A minibinder against the ribonuclease VapC

The binder covers a largely helical surface of the bacterial ribonuclease VapC. Aromatic and aliphatic side chains form a hydrophobic patch at its centre, bordered by arginines, a histidine and a stretch of exposed backbone. Structures and outcomes alike are computed rather than measured, with a model scoring each interface.

The target sequence is: MIVVDTSVWIDVLNGTPAPQAQRCVELIRSGEPVALTDVILTEVLQGLRSDREAALVERHLRAFPILRLQDLDDFVLSARLYRAARRAGVTIRKTLDCLIAAPCVRTGAPLLHADEDFDRLASCTPLRIWTG

The starting design, of 85 residues, is: SEELKREMKKVKEFLREVVAKGFSAPIIRFLVYVYFQLLQNLAEKGFKEVAELFKELYKEIKEKVDLSEDQKEVFKEMIEELESQ

The predicted pose of the binder on its target:
């Protein structure tokens, strides 16, 4: 199972031929289990311009497994990931990055992303990055 | 355009493969939507060019592959959406 991050989903859904979007489509095309998180779903949908478009994109994203933040333990794990990054001198610029990472760390699923912040987070946490 | 023609050939080969492997209707719907967006971004003549390519694609797939009812519905929905443009 490979978790795909927000900016990659946006490029895929817009038909933008960015490298990580092409990798995502190839994973789906080859039958690899591709997923997103509940937080990623929110981030994709909140950026859309109309309720009609949001409903359409939601319908499409529901074709894939959606990892959920589980109980309070995943929220505590997210805080631990943030503190580990701070101890390592890694700046977490987006408040939601650790909430995205927590289900990935809990399940061992690697993250496909286009945001260097996740590479830096992975350098000091159990977060796995999908590289191909 | 040449780029559009190349991508359409790749899309056609891929969609035949996905249907033949028995991917679920939701996954097929997602991939058809994504390839529609990609082709629109590349199309020089806009929606009409993309619509004609998808109609030709459906005709070729239907003749070569025994489509399930869910799979047929996906293609019919996409064609109807394109014709409403």
């Amino acid at each position: 199972m490979i978790v795909v991050d927000t900016s990659v989903w946006i490029d895929v859904l817009n038909g933008t031929p960015a490298p990580q979007a092409q990798r995502c489509v190839e994973l789906i095309r080859s039958g690899e289990p591709v997923a997103l998180t509940d937080v990623i779903l929110t981030e994709v949908l909140q950026g859309l311009r109309s309720d009609r478009e949001a409903a359409l994109v939601e319908r499409h994203l529901r074709a894939f497994p959606i990892l959920r933040l589980q109980d309070l333990d995943d929220f505590v794990l997210s805080a631990r990931l943030y503190r580990a990054a701070r101890r390592a001198g890694v700046t977490i610029r987006k408040t939601l990055d650790c909430l995205i990472a927590a289900p990935c760390v809990r399940t061992g699923a690697p993250l496909l992303h286009a945001d260097e912040d996740f590479d830096r987070l992975a350098s000091c946490t159990p977060l796995r990055i999908w590289t191909g | 355009s040449e780029e559009l023609k190349r991508e359409m050939k790749k899309v056609k080969e891929f969609l035949r493969e996905v249907v033949a492997k028995g991917f679920s209707a939701p996954i097929i719907r997602f991939l058809v939507y994504v390839y529609f967006q990609l082709l629109q971004n590349l199309a020089e003549k806009g929606f009409k060019e993309v619509a004609e390519l998808f109609k030709e694609l459906y005709k070729e797939i239907k003749e070569k592959v025994d489509l399930s009812e869910d799979q047929k519905e996906v293609f019919k929905e996409m064609i109807e959406e394109l014709e409403s443009q």

The binder's second helix lies across the patch. Its Phe30 sits among target Trp9, Val12, Ile28, His60 and Phe64, flanked by binder Pro26, Ile27, Leu31, Tyr33 and Val34. Further along, binder Asn41 hydrogen-bonds to the backbone of target Asn14 and Gly15. Each trial modifies the working design, meaning the best variant so far, and is compared with it. Substitutions always refer to the binder.

Trial 1 combines F14E, F30E and N41T, and predicted affinity is lower. The model cannot place the variant reliably, so its contacts are unknown. Originally, Phe14 in the binder's first helix rests on target Arg29, Phe30 occupies the patch and Asn41 reaches the target backbone. Burying a carboxylate at position 30 is a likely cost, although the substitutions cannot be separated.

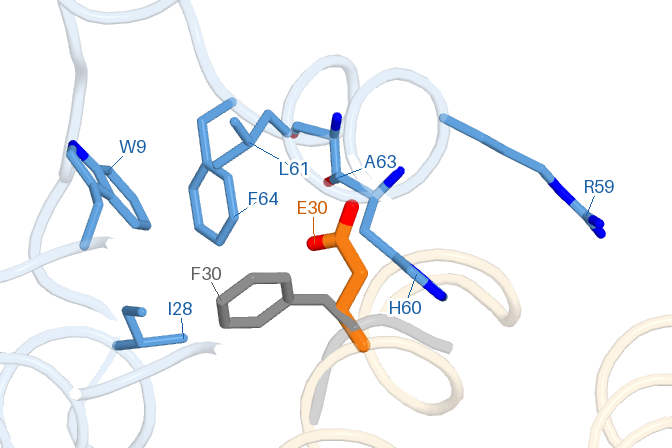
F30E overlaid on the earlier pose near target Trp9, Ile28 and Phe64, with the old side chain gray, the new one orange and target residues blue. These views use one predicted model apiece and draw its polar contacts as dashes; the text counts only contacts that most of the models share.

In trial 2, with F14N, F23Y and F30Y, the modelled interaction gets weaker, and no dependable binding mode emerges. Binder Phe23 had lain in a loop against target Gly31. Tyrosine keeps the ring there and at position 30, but its hydroxyl may be hard to accommodate in the nonpolar patch. Asparagine at position 14 could also contribute.

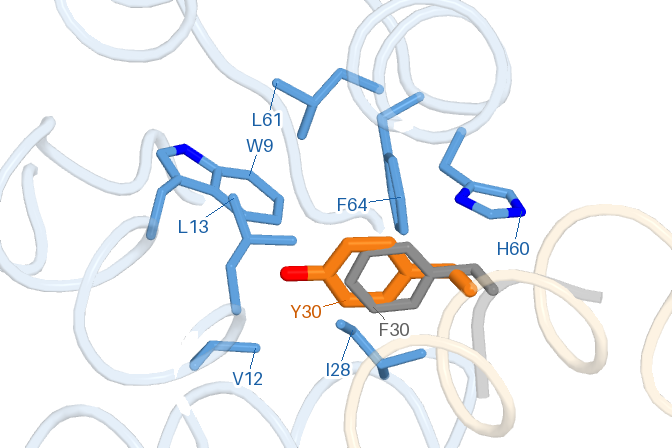
F30Y among target Trp9, Val12, Leu13, Ile28, His60 and Phe64.

Trial 3 introduces I27T, R29H and F30D and is inferior by the score. Binder Ile27 had touched target Ala63 and Phe64, and binder Arg29 had leaned on target His60, but the variant's placement is uncertain. Threonine and aspartate shrink the hydrophobic face of the helix and make it more polar, which plausibly explains the decline.

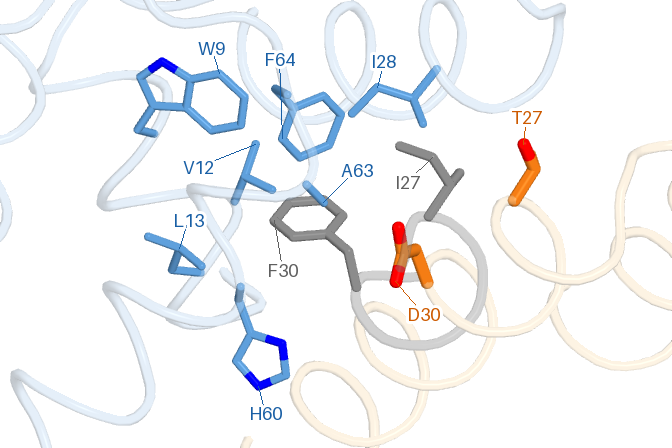
F30D and I27T laid onto the earlier pose, beside target Trp9, His60, Ala63 and Phe64.

Trial 4 makes the single substitution F14I, and predicted affinity is much higher. Isoleucine lies against target Arg29, as phenylalanine did. Elsewhere, binder Tyr35 now meets target Val25, and binder Arg29 settles against target Arg59. The smaller side chain may let the helices seat more closely. This variant becomes the working design.

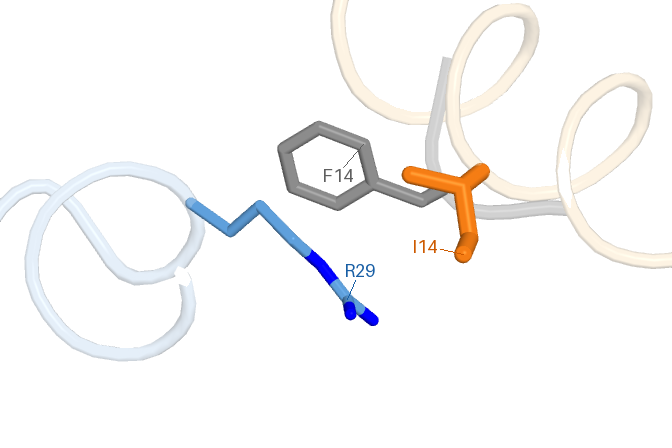
F14I next to target Arg29.

With P26V in trial 5, the modelled interaction gets much weaker. Binder Pro26, near the start of the second helix, contacts target Ala63, whereas the valine variant has no well-defined position on the target. Proline suits the first turn of a helix and restricts the backbone, a role that valine probably cannot fill despite its similar size.

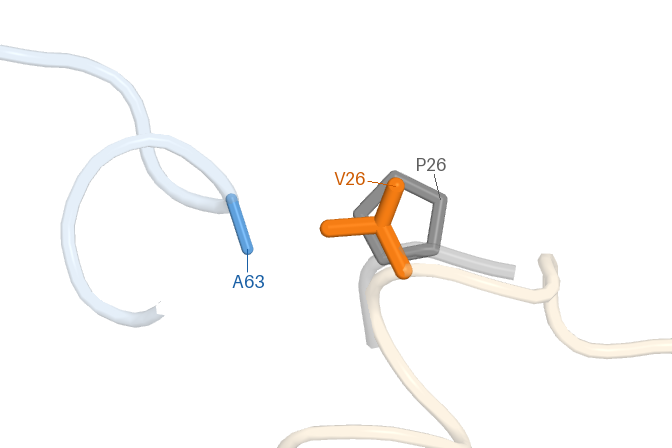
P26V superimposed on the earlier pose, beside target Ala63.

Trial 6 brings together L38N, N41Y and E81W, giving lower predicted affinity. Binder Asn38 hydrogen-bonds to the backbone of target Gly15, which leucine only grazed, but Tyr41 loses the backbone bonds of Asn41. In the binder's fourth helix, Trp81 trades a salt bridge with target Arg52 for contact with target Leu56. The lost polar interactions appear to outweigh the gains.

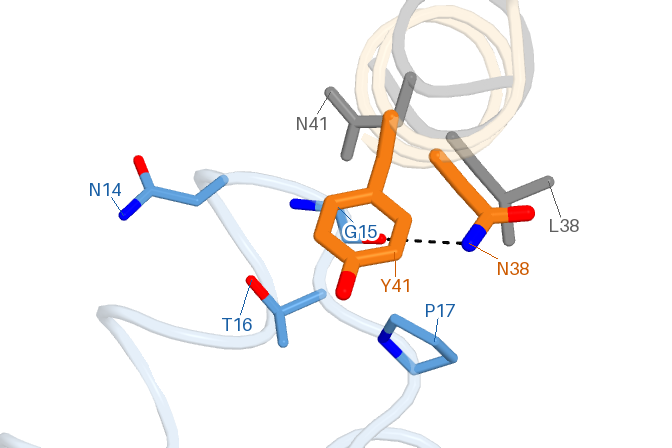
N41Y and L38N alongside target Asn14, Gly15, Thr16 and Pro17.

Trial 7 tests P26W, which is far inferior by the score. The proline's contact with target Ala63 gives way to an unresolved arrangement. An indole may be too bulky here, but since the much smaller valine also fares badly, loss of proline's shape and backbone constraint is the simpler inference.

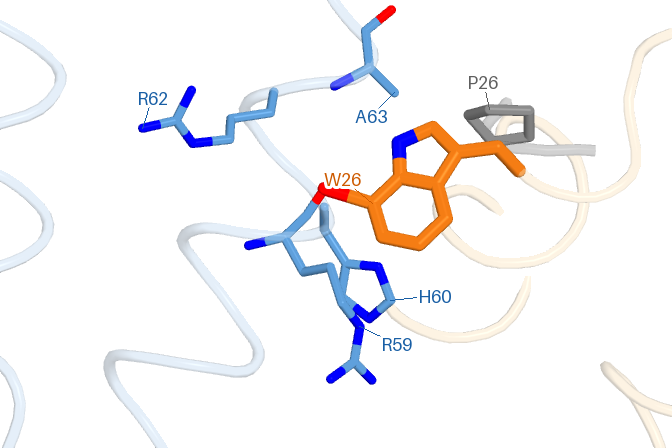
P26W near target Arg59, His60, Arg62 and Ala63.

For I27M, R29H and F30K in trial 8, predicted affinity is much lower. In the working design, Ile27 touches target Phe64, binder Arg29 lies on target Arg59 and His60, and Phe30 fills the patch. The variant cannot be positioned with confidence. Together with the glutamate and aspartate variants, this suggests that position 30 tolerates neither sign of charge, though each carries other substitutions.

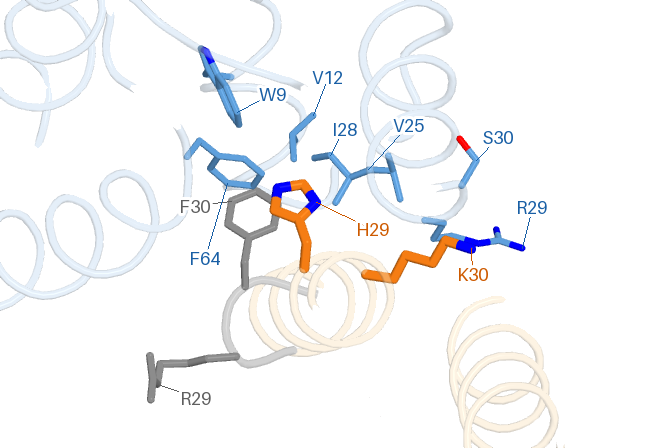
F30K and R29H overlaid on the earlier pose, with target Trp9, Val12, Ile28 and Phe64.

Trial 9 pairs R29M with D70E, and the modelled interaction gets much stronger. Binder Arg29 had held a positive charge close to target Arg59; methionine removes that charge and only brushes target His60. In the fourth helix, Asp70 had no lasting contact, whereas the longer Glu70 forms a salt bridge with target Arg59. Binder Val74 also gains contact with target Leu56. In exchange, binder Glu77 gives up its bridge to Arg59, Tyr35 leaves target Val25, and Asn41 loses its bond to target Gly15. Relieved repulsion and a better-placed carboxylate may both matter, and neither is isolated. Both substitutions are carried forward.

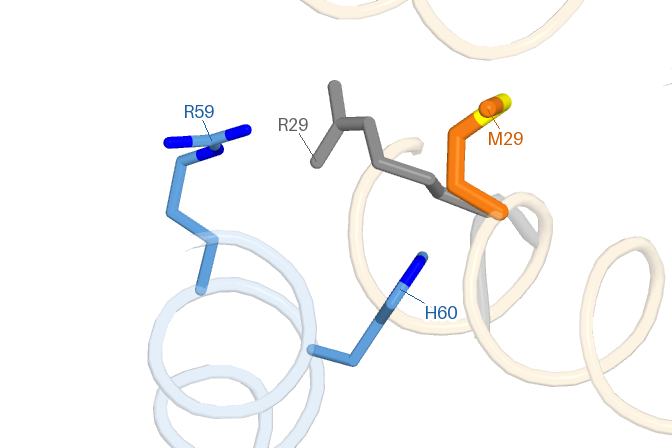
R29M beside target Arg59 and His60.

F30Y and L38H, in trial 10, leave predicted affinity much lower. No reliable complex is obtained. Because binder Leu38 only skims target Gly15 while Phe30 is surrounded by the patch, the added hydroxyl is the likelier cause. That reading agrees with trial 2, although an effect of the histidine cannot be excluded.

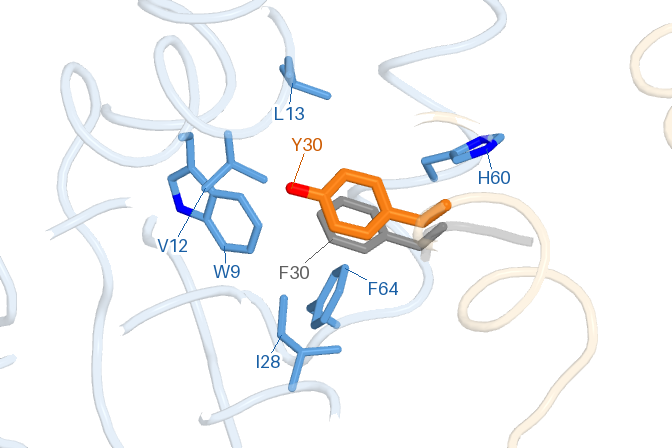
F30Y with target Trp9, Val12, Leu13, Ile28, His60 and Phe64.

Trial 11 applies F23Y, L38P and E70K, and the result is far inferior by the score. Binder Phe23, by now resting on target Arg29, gains a hydroxyl, but the other changes look more disruptive. Proline at position 38 would interrupt the hydrogen bonding of the second helix, and Lys70 would face target Arg59 with a like charge. Without a trustworthy pose, these remain inferences.

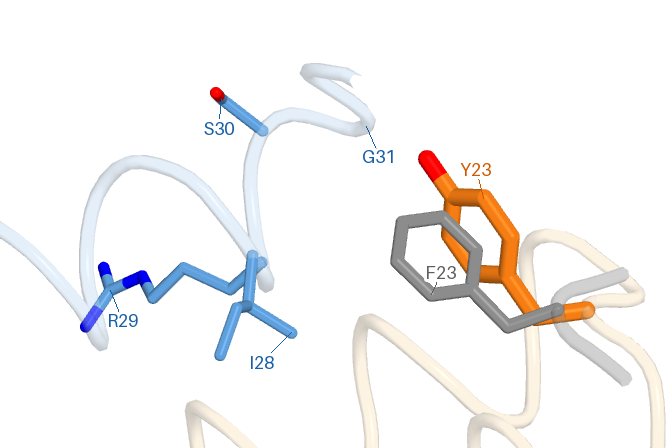
F23Y laid onto the earlier pose, near target Ile28, Arg29, Ser30 and Gly31.

In trial 12, V19A, M29S and E56K make the modelled interaction weaker. Binder positions 19 and 56 have no persistent target contact before or after, and Ser29 touches target His60 as lightly as methionine did. Binder Tyr35 even regains target Val25. The contacts therefore do not explain the result.

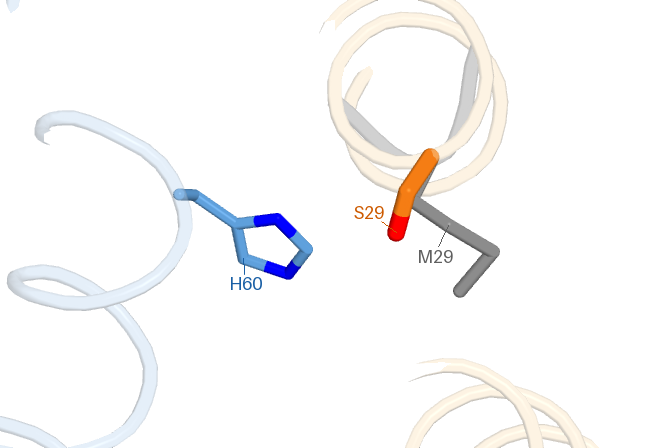
M29S next to target His60.

Trial 13 combines I14S, F23K and L38T, and predicted affinity is higher. Binder Ser14 keeps the contact with target Arg29 and adds a hydrogen bond to it. Lys23 only skirts target residues 28 to 31, where phenylalanine had pressed on that arginine, and Thr38 remains marginal at target Gly15. Binder Glu17 now forms a salt bridge with target Arg29 and Val18 lies against it, while Ile27 loses target Ala63. The arginine seems better served by these more polar surroundings, though no single substitution can be credited. All three enter the working design.

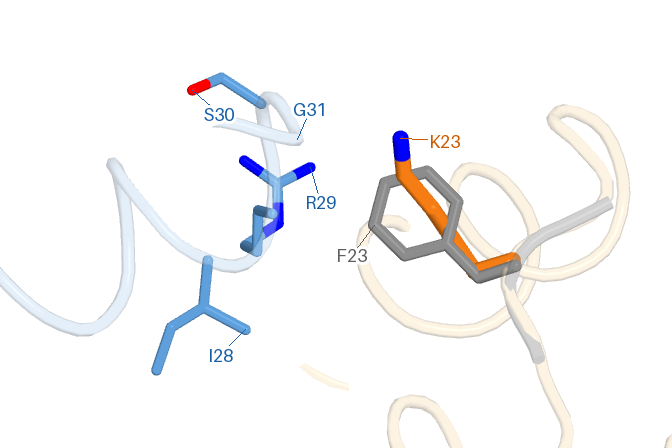
F23K beside target Ile28, Arg29, Ser30 and Gly31.

Trial 14, E77D, leaves predicted affinity essentially unchanged. Binder Glu77 has no stable partner on the target, whereas Asp77 forms a salt bridge with target Arg52. A peripheral ion pair may barely repay the cost of shedding water. The substitution is not retained.

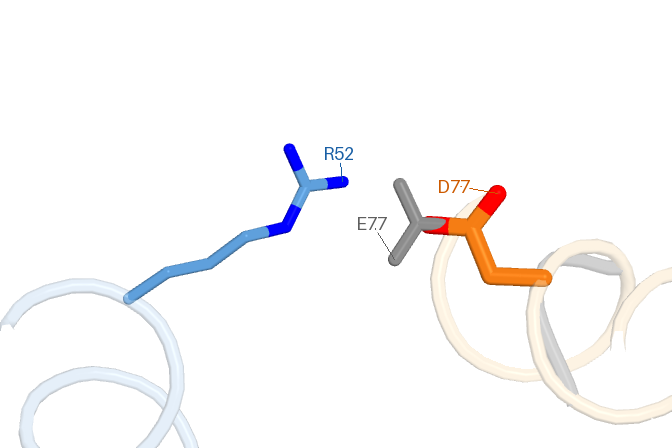
E77D near target Arg52.

With E17D and V18L, trial 15 is about level by the score. Binder Asp17 preserves the salt bridge with target Arg29 and Leu18 preserves the packing, while binder Leu31 loses touch with that arginine. The kind of side chain seems to matter more here than its exact length. The working design keeps Glu17 and Val18.

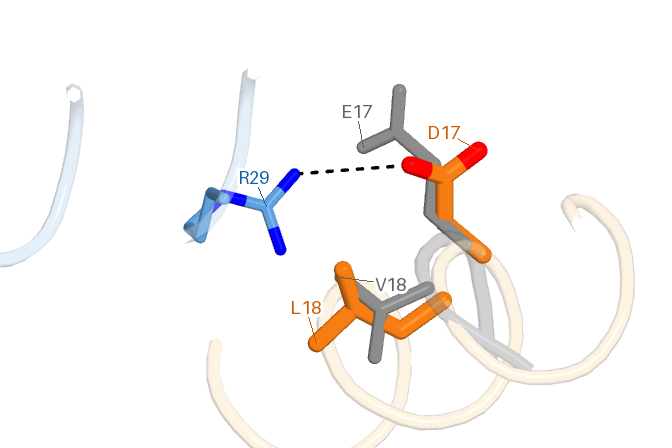
E17D and V18L beside target Arg29.

Trial 16 introduces V34M, Q37W and E70Y, and the modelled interaction gets much weaker. Binder Val34 had fitted against target Val12, Gln37 against target Asn14, and Glu70 against target Arg59; the variant finds no convincing placement. Larger side chains may crowd the second helix off the surface, and tyrosine cannot replace the salt bridge, but their shares of the loss are unknown.

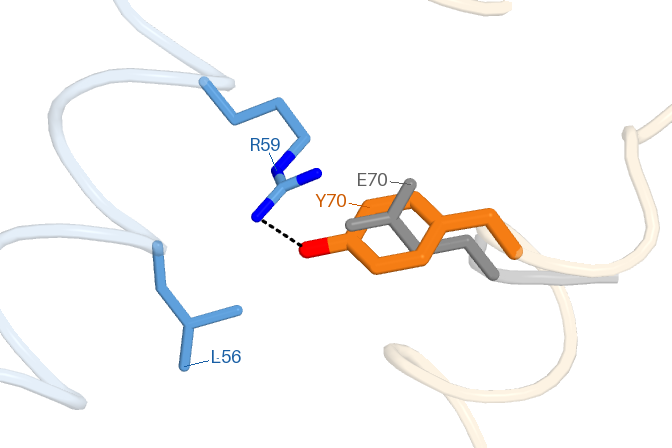
E70Y near target Leu56 and Arg59.

The best design overall comes from trial 13 and differs from the start by F14S, F23K, R29M, L38T and D70E. Its predicted affinity is much higher than that of the starting design, and its interface is modelled with confidence.

Its sequence is: SEELKREMKKVKESLREVVAKGKSAPIIMFLVYVYFQTLQNLAEKGFKEVAELFKELYKEIKEKVDLSEEQKEVFKEMIEELESQ

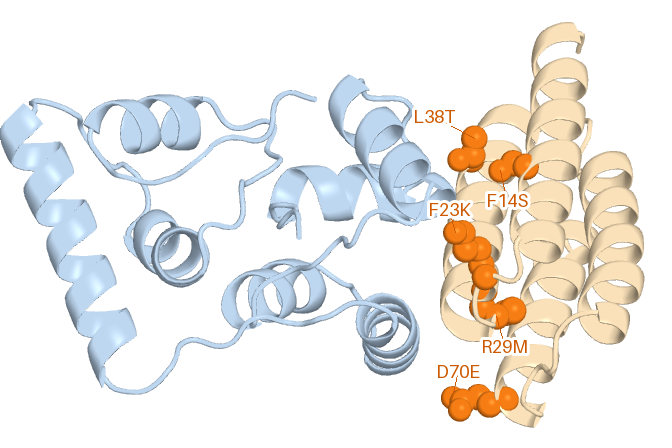
The whole final complex, with the target pale blue, the binder pale orange and side chains that differ from the start as orange spheres.

The predictions favor a binder that lays a hydrophobic helix face across the central patch of VapC. Binder Phe30 sits among target Trp9, Val12, Leu13, Ile28, His60 and Phe64, supported by binder Ile27, Leu31, Tyr33, Val34 and Tyr35. Proline is preferred to valine or tryptophan at position 26, against target Ala63, and Asn41 supplies a hydrogen bond to the target backbone further along the helix.

Around the patch, the predictions favor partners for the target's arginines. Target Arg59 is best matched by glutamate at binder position 70 together with an uncharged methionine at 29. Target Arg29 is best matched by a side chain smaller than phenylalanine at binder position 14, an acid at 17 and an aliphatic residue at 18. An extra salt bridge to target Arg52 brings no evident benefit. The features to avoid, inferred from combined substitutions, are a charge or hydroxyl at position 30, positive charge facing target Arg59, proline within the body of the second helix, and bulky replacements at positions 34, 37 and 41.